Client: The target is a phage tail assembly protein from Neisseriales: MSKTIIVALENPVTRGQQEIKQVELRRPTVNTLKGTSLTDVLNMDVNALVVVLPRLTTPTLTQRDVQNMDPADLLALGQEVSAFLVPKSVVDQVKAEIGEKTEPTETTGSTKESAPA

The starting minibinder is: NEEELERELLRLFRRWLRFRERIRRLLRRYLREERSSGLSDEERSEATRDFMREFQREREDFRRDFNSDFADIVRRLEEEEQ

Consultant: Every structure and binding outcome here is computed, not measured.

Client: Does the first trial, Trp16Ser with Arg24Leu in the binder, favour binding or disfavour it?

Consultant: Disfavours it, by prediction, and the variant has no reliable placement on the target. In the starting design, our baseline, Trp16 on the binder's first helix lies against target Leu42, Ser82 and Val86 and hydrogen-bonds to the Leu42 backbone. Serine is too small to cover that surface. Arg24 only grazes target Gln79, so I suspect the lost tryptophan, though the substitutions are not separated.

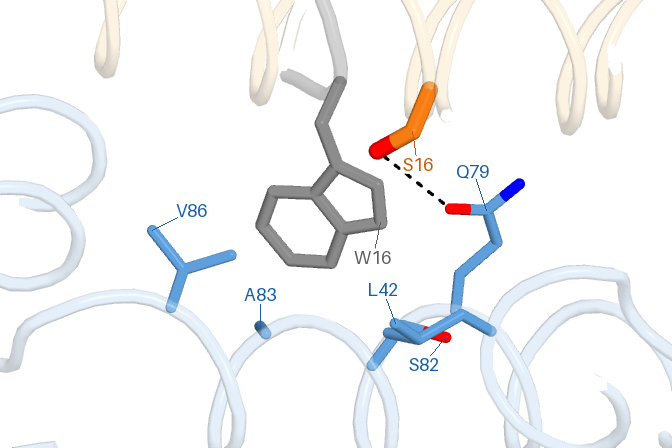
Trp16Ser near target Leu42, Ser82 and Val86, with the old side chain gray, the new one orange and target residues blue. Here and below, any dashes link polar atoms that lie close in one sampled model; only those that persist from model to model count as bonds in the text.

Client: What is your verdict on Phe55Val with Phe70Leu: a help, a hindrance, or neither?

Consultant: A predicted hindrance, with no dependable pose. Both phenylalanines sit on the binder's second helix, Phe55 against target Met44 and Leu75, and Phe70 against target Leu38 and Thr39. The replacements remain hydrophobic but are smaller, so either could leave a gap.

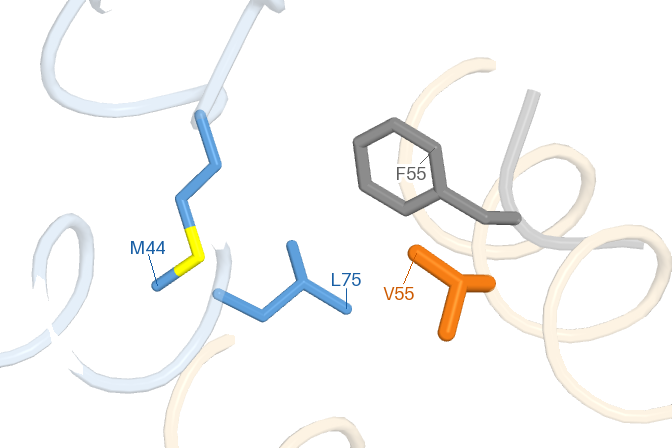
Phe55Val beside target Met44 and Leu75.

Client: How does Leu31Val with Phe55Gln compare with the baseline in affinity?

Consultant: It is expected to fall short, and its position on the target is uncertain. Valine shortens the side chain that touched target Glu10, while glutamine offers a polar amide to the greasy Met44 and Leu75. The latter seems the poorer match, but either may contribute.

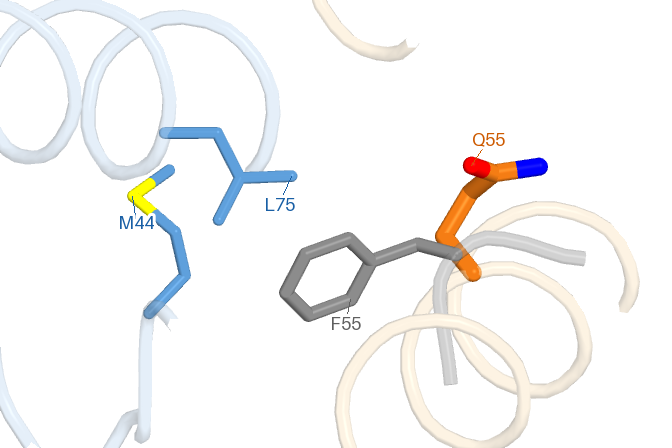
Phe55Gln, laid onto the earlier design's pose, with target Met44 and Leu75.

Client: Any binding penalty from Phe19Trp with Phe55Tyr?

Consultant: Yes, a predicted penalty, and no convincing complex forms. Binder Phe19 rests on target Asn43 and Met44, so both rings being replaced border the same methionine. Tryptophan adds bulk and tyrosine a hydroxyl, perhaps more than that shared space accepts. Keeping both residues aromatic is not enough.

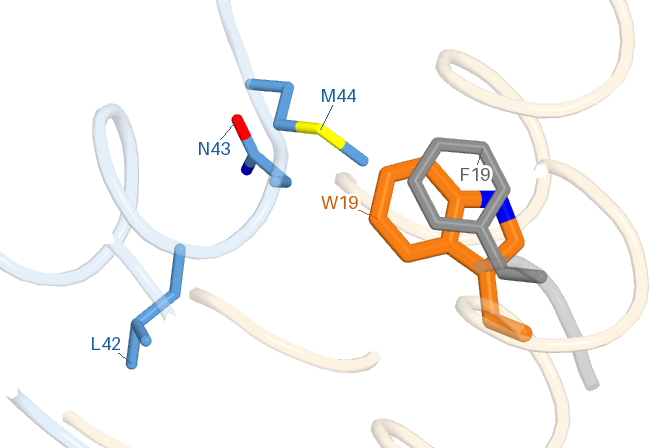
Phe19Trp beside target Leu42, Asn43 and Met44.

Client: Is it correct that Arg35His with Phe66Tyr outperforms the baseline?

Consultant: Incorrect; it is predicted to underperform, without a trustworthy pose. Binder Arg35 forms a salt bridge with Glu10 in a target loop, which the shorter, mostly neutral histidine would struggle to keep. Binder Phe66 leans on target Leu42, where an added hydroxyl might lack a partner.

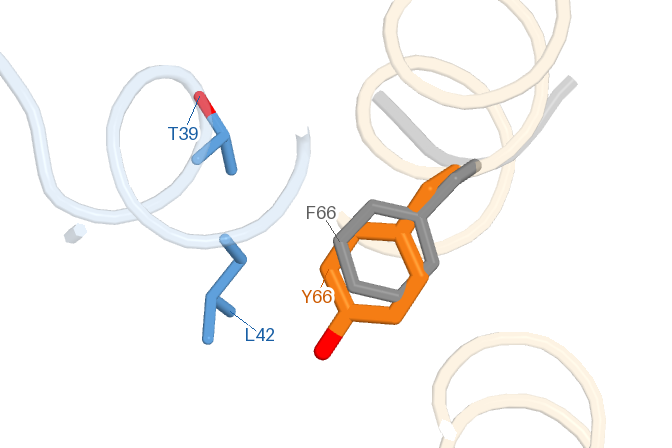
Phe66Tyr, laid onto the earlier design's pose, near target Thr39 and Leu42.

Client: Does Glu2Asp with Leu10Ala undermine what the baseline does well?

Consultant: Yes, in the prediction it does, leaving the binding arrangement unresolved. Binder Glu2 has no lasting contact, but Leu10 nestles against Gln93 and Val94 on a target helix. Trimming it to a methyl group plausibly weakens that end of the interface.

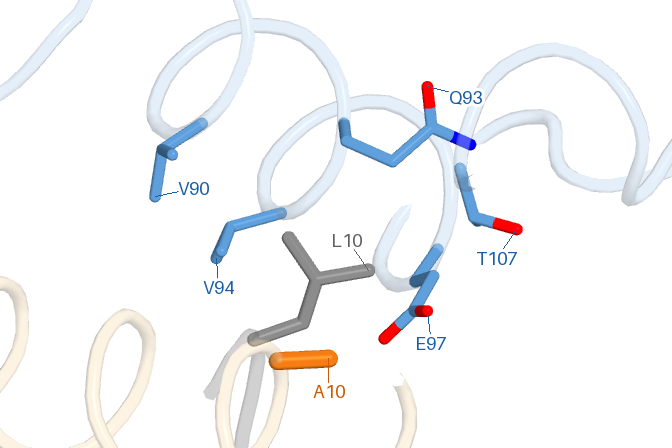
Leu10Ala, laid onto the earlier design's pose, near target Val90, Gln93 and Val94.

Client: Does Glu2Gln with Phe19Leu favour binding or disfavour it?

Consultant: The modelling disfavours it and offers no firm pose. With Glu2 making no regular contact, the likelier cause is binder position 19, where leucine may not cover target Asn43 and Met44 as the flat ring does.

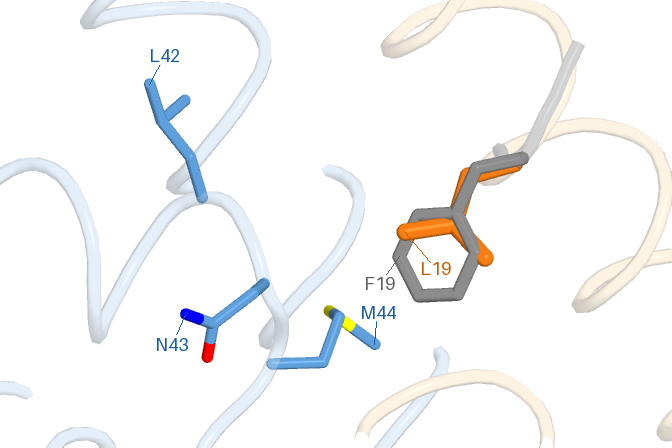
Phe19Leu, laid onto the earlier design's pose, beside target Leu42, Asn43 and Met44.

Client: Is Glu6Asn with Asn67Phe a help, a hindrance, or neither?

Consultant: A computed hindrance, again with uncertain docking. Binder Glu6 just brushes target Ser110 and Thr111, whereas Asn67 hydrogen-bonds to target Asn43. A phenyl ring cannot make that bond, which may account for the decline.

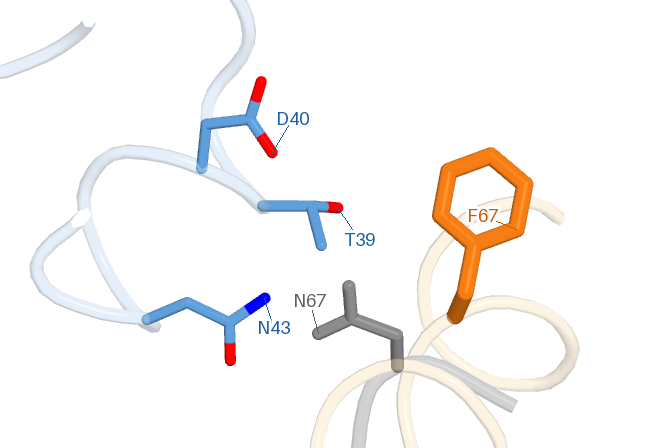
Asn67Phe near target Thr39, Asp40 and Asn43.

Client: How does Arg24Lys with Arg35His compare with the baseline?

Consultant: Its predicted affinity falls short, and no pose is well supported. Lysine preserves the charge at a position that hardly meets target Gln79. Arg35His has now appeared in two weaker variants, suggesting that the salt bridge to target Glu10 matters, although it is not tested alone.

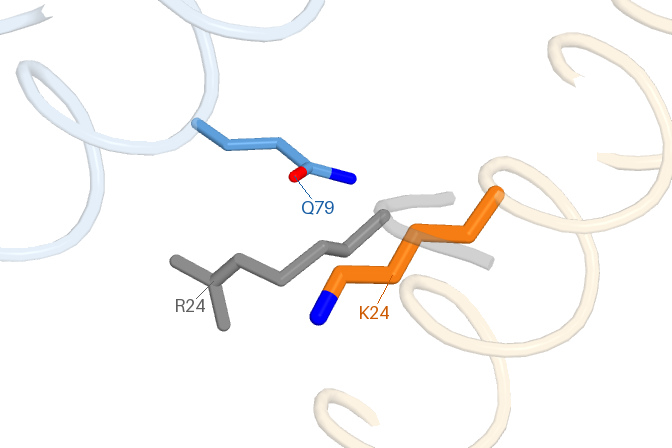
Arg24Lys beside target Gln79.

Client: Any penalty from Val74Arg with Glu78Ile?

Consultant: Yes, a modelled penalty, with no secure placement. Both positions lie late in the binder's second helix and neither consistently touches the target, so the contacts do not explain this result.

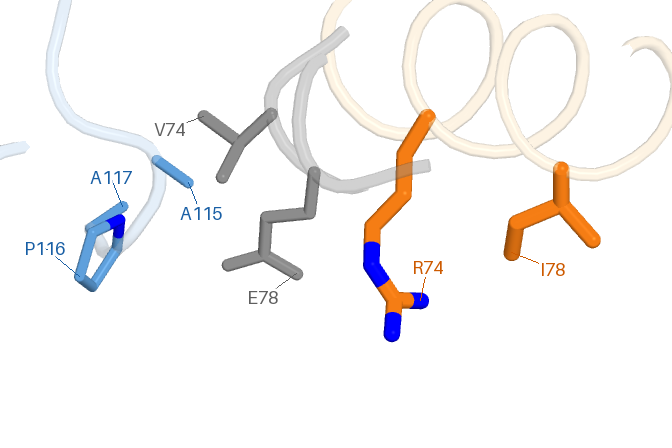
Val74Arg and Glu78Ile, laid onto the earlier design's pose, with target Ala115, Pro116 and Ala117.

Client: Would I be right that Phe19Leu with Val74Gln outperforms the baseline?

Consultant: No; it is expected to underperform, and its pose is unreliable. As before, Phe19Leu accompanies a substitution outside the interface. That adds to the suspicion that target Asn43 and Met44 suit phenylalanine better, though the preceding trial shows that outlying positions can matter too.

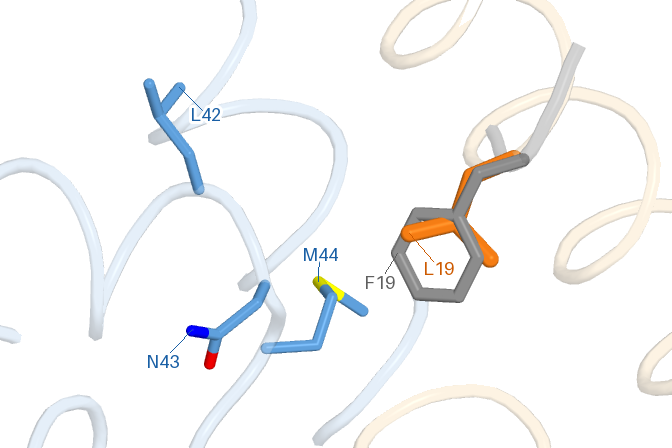
Phe19Leu, laid onto the earlier design's pose, with target Leu42, Asn43 and Met44.

Client: Does Leu27Arg with Arg63Ala undermine the baseline's hold on the target?

Consultant: No, it builds on it, with a large predicted gain. Leu27, on the binder's first helix, touched target Ala72 and Leu75. Arginine lies along Ala72 and Ala76 and hydrogen-bonds to the Ala72 backbone, its long stem and polar tip suiting a surface of small side chains. On the second helix, Ala63 still touches target Asn43, as Arg63 did.

The pose also shifts. Binder Arg20 gains hydrogen bonds to target Ser82 and the Gln79 backbone, and Ile23 meets target Leu75, while Arg59 loses its bond to the Asn43 backbone. The improvement may come from this reseating, and neither substitution can be credited alone. Both carry forward as the new baseline.

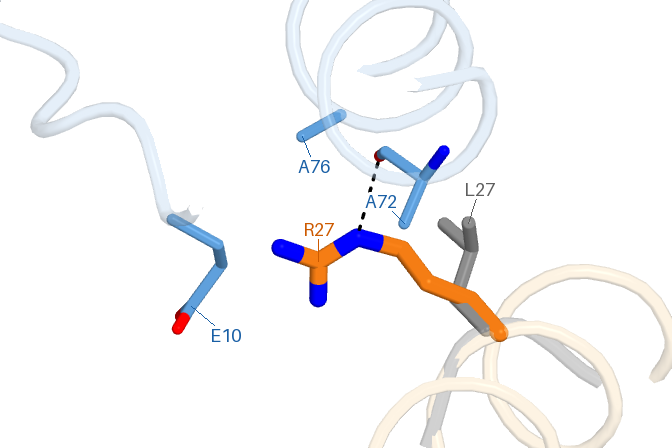
Leu27Arg, with the old binder laid onto the new pose, near target Glu10, Ala72 and Ala76.

Client: Does Phe19Leu with Arg35Gln favour binding or disfavour it?

Consultant: It strongly disfavours it in the prediction. Leu19 fails to keep the ring's contacts with target Asn43 and Met44, and neutral Gln35 only skims target Glu10 where there was a salt bridge. Binder Arg20 also loses its bond to target Ser82. New contacts, from binder Trp16 to target Ala83 and Ile23 to Met44, apparently do not compensate.

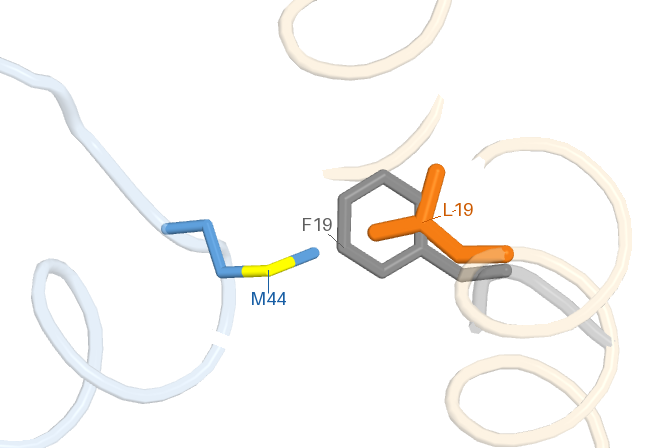
Phe19Leu, with the old binder laid onto the new pose, beside target Met44.

Client: Your verdict on Arg20Asn with Asn67Leu: help, hindrance, or neither?

Consultant: A major predicted hindrance. Asn20 still hydrogen-bonds to target Gln79, but lacks arginine's bonds to the Gln79 backbone and Ser82, probably because it is too short. Leu67 rests on target Thr39 and gives up the bond to Asn43. Polar links thus disappear from both binder helices.

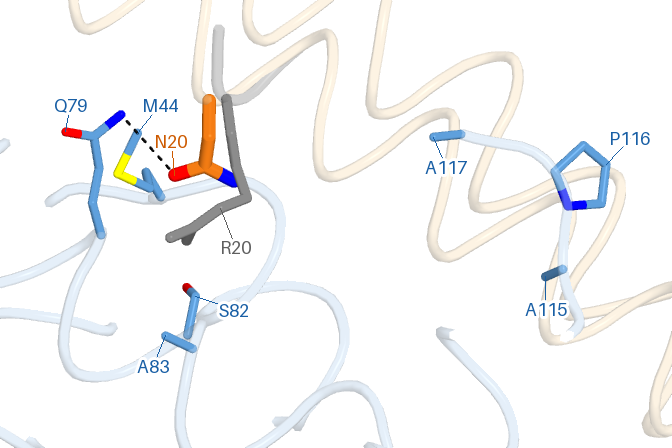
Arg20Asn near target Met44, Gln79, Ser82 and Ala83.

Client: How does Glu6Ile with Leu31Arg compare with the baseline in affinity?

Consultant: It is predicted to outperform it. Binder Arg31 keeps leucine's contacts with target Glu10 and Ala72 and adds salt bridges to Asp70 and Asp73, a natural match for this acidic patch. Binder Arg27 trades its bond to the Ala72 backbone for one to Gln79. Meanwhile Ile23 leaves target Leu75, and binder Glu34 comes close to the like-charged Glu10.

Position 6 has no persistent contact before or after, so the salt bridges are the likelier explanation, though Ile6 may contribute indirectly. Both substitutions join the baseline.

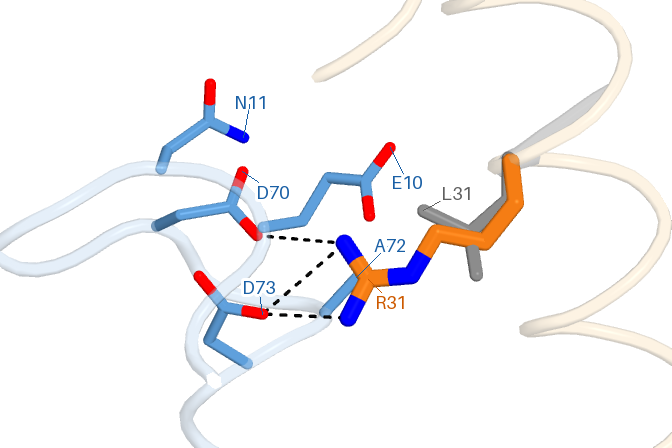
Leu31Arg, with the old binder laid onto the new pose, near target Glu10, Asp70, Ala72 and Asp73.

Client: Any binding penalty from Phe13Tyr with Arg20Phe?

Consultant: Yes, a heavy one is predicted. Tyr13 retains the contacts with target Val86 and Val90, although binder Leu17 slips off Val91. Phe20 lies against target Gln79 and keeps the bond made by its own backbone, but its ring cannot donate hydrogen bonds to Ser82 or the Gln79 backbone. That looks like the larger loss.

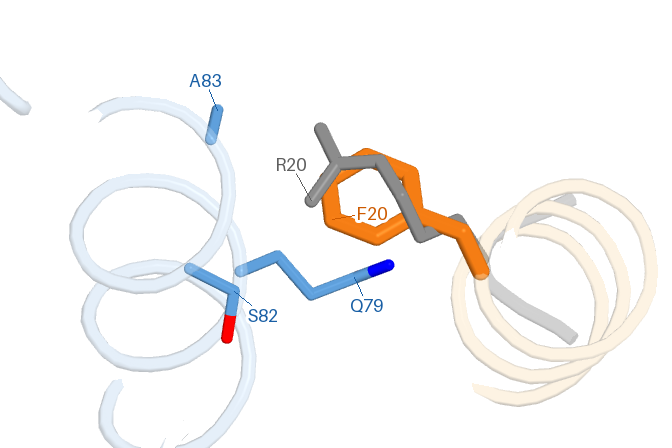
Arg20Phe beside target Gln79, Ser82 and Ala83.

Client: Is it correct that Arg20His with Phe55Met outperforms the baseline?

Consultant: Incorrect; it is computed to underperform by a wide margin. His20 bonds to target Gln79 but, like asparagine and phenylalanine, misses its backbone and Ser82, suggesting that arginine's reach and multiple donors matter. Met55 keeps target Leu75 but loses Met44. Binder Thr48 also leaves target Pro71, and Arg14 nears the like-charged target Lys101. Regaining the contact from binder Ile23 to Leu75 and the bond from Arg27 to Ala72 does not rescue it.

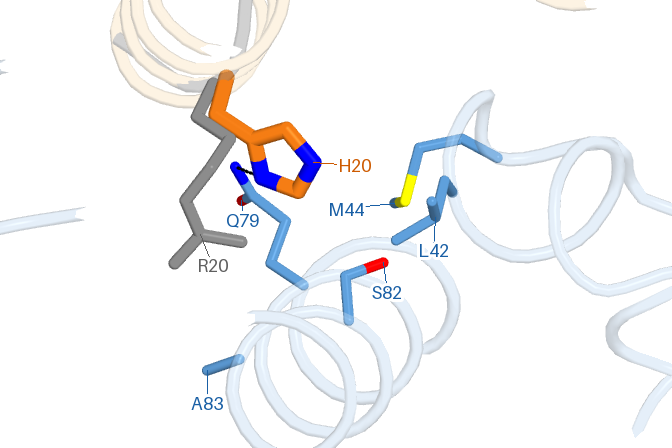
Arg20His near target Met44, Gln79, Ser82 and Ala83.

Client: Does Trp16Tyr with Arg27Phe undermine what the baseline does well?

Consultant: Yes, severely by prediction, and no credible pose remains. Tyrosine has a different shape and donor position from tryptophan, so it may miss the bond to the target Leu42 backbone, as serine presumably would. Phenylalanine cannot reproduce Arg27's hydrogen bond to target Gln79, and may fit poorly over Leu75 and Ala76. Either could be responsible.

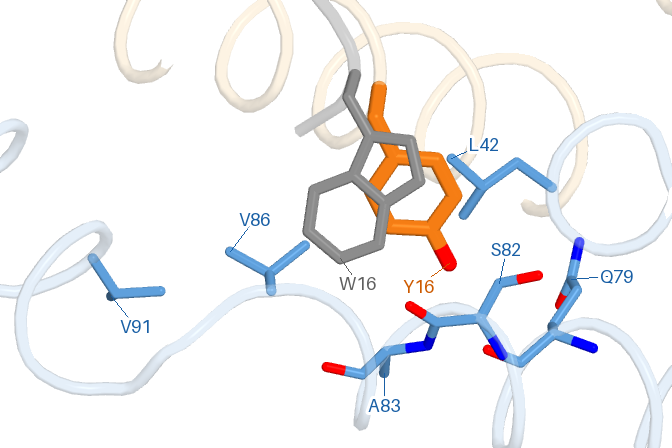
Trp16Tyr near target Leu42, Ser82 and Val86.

Client: Which design is best overall?

Consultant: The one carrying Glu6Ile, Leu27Arg, Leu31Arg and Arg63Ala. It is predicted to bind far better than the starting design, with a confidently modelled interface.

Its sequence is: NEEELIRELLRLFRRWLRFRERIRRLRRRYRREERSSGLSDEERSEATRDFMREFQREREDFARDFNSDFADIVRRLEEEEQ

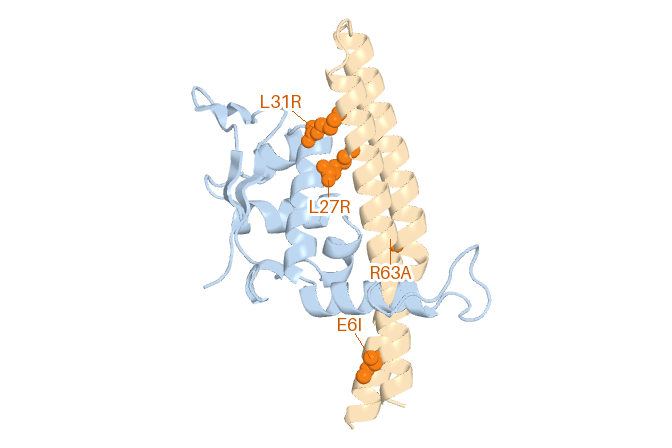
The whole final complex, with the target pale blue, the binder pale orange and side chains that differ from the start as orange spheres.

Client: What does this target want from a binder?

Consultant: The predictions favour hydrophobic packing supported by long, positively charged side chains. Binder Trp16 covers target Leu42, Ser82 and Val86, Phe19 and Phe55 flank Met44, and Leu10 and Phe13 cover the stretch from Val86 to Val94. Phe51 meets target Pro71 and Leu75, while Phe66 and Phe70 cover Leu38, Thr39 and Leu42.

Arginine is favoured at binder positions 20 and 27, for hydrogen bonds around target Gln79 and Ser82, and at 31 and 35, facing the acidic Glu10, Asp70 and Asp73. Target Asn43 appears to suit a polar partner such as Asn67, while alanine suffices at binder position 63.

The predictions argue against resizing the aromatic side chains or adding polar groups to them, shortening or neutralising those arginines, and assuming that positions outside the interface are free to change. Since every substitution came paired with another, these preferences remain inferences.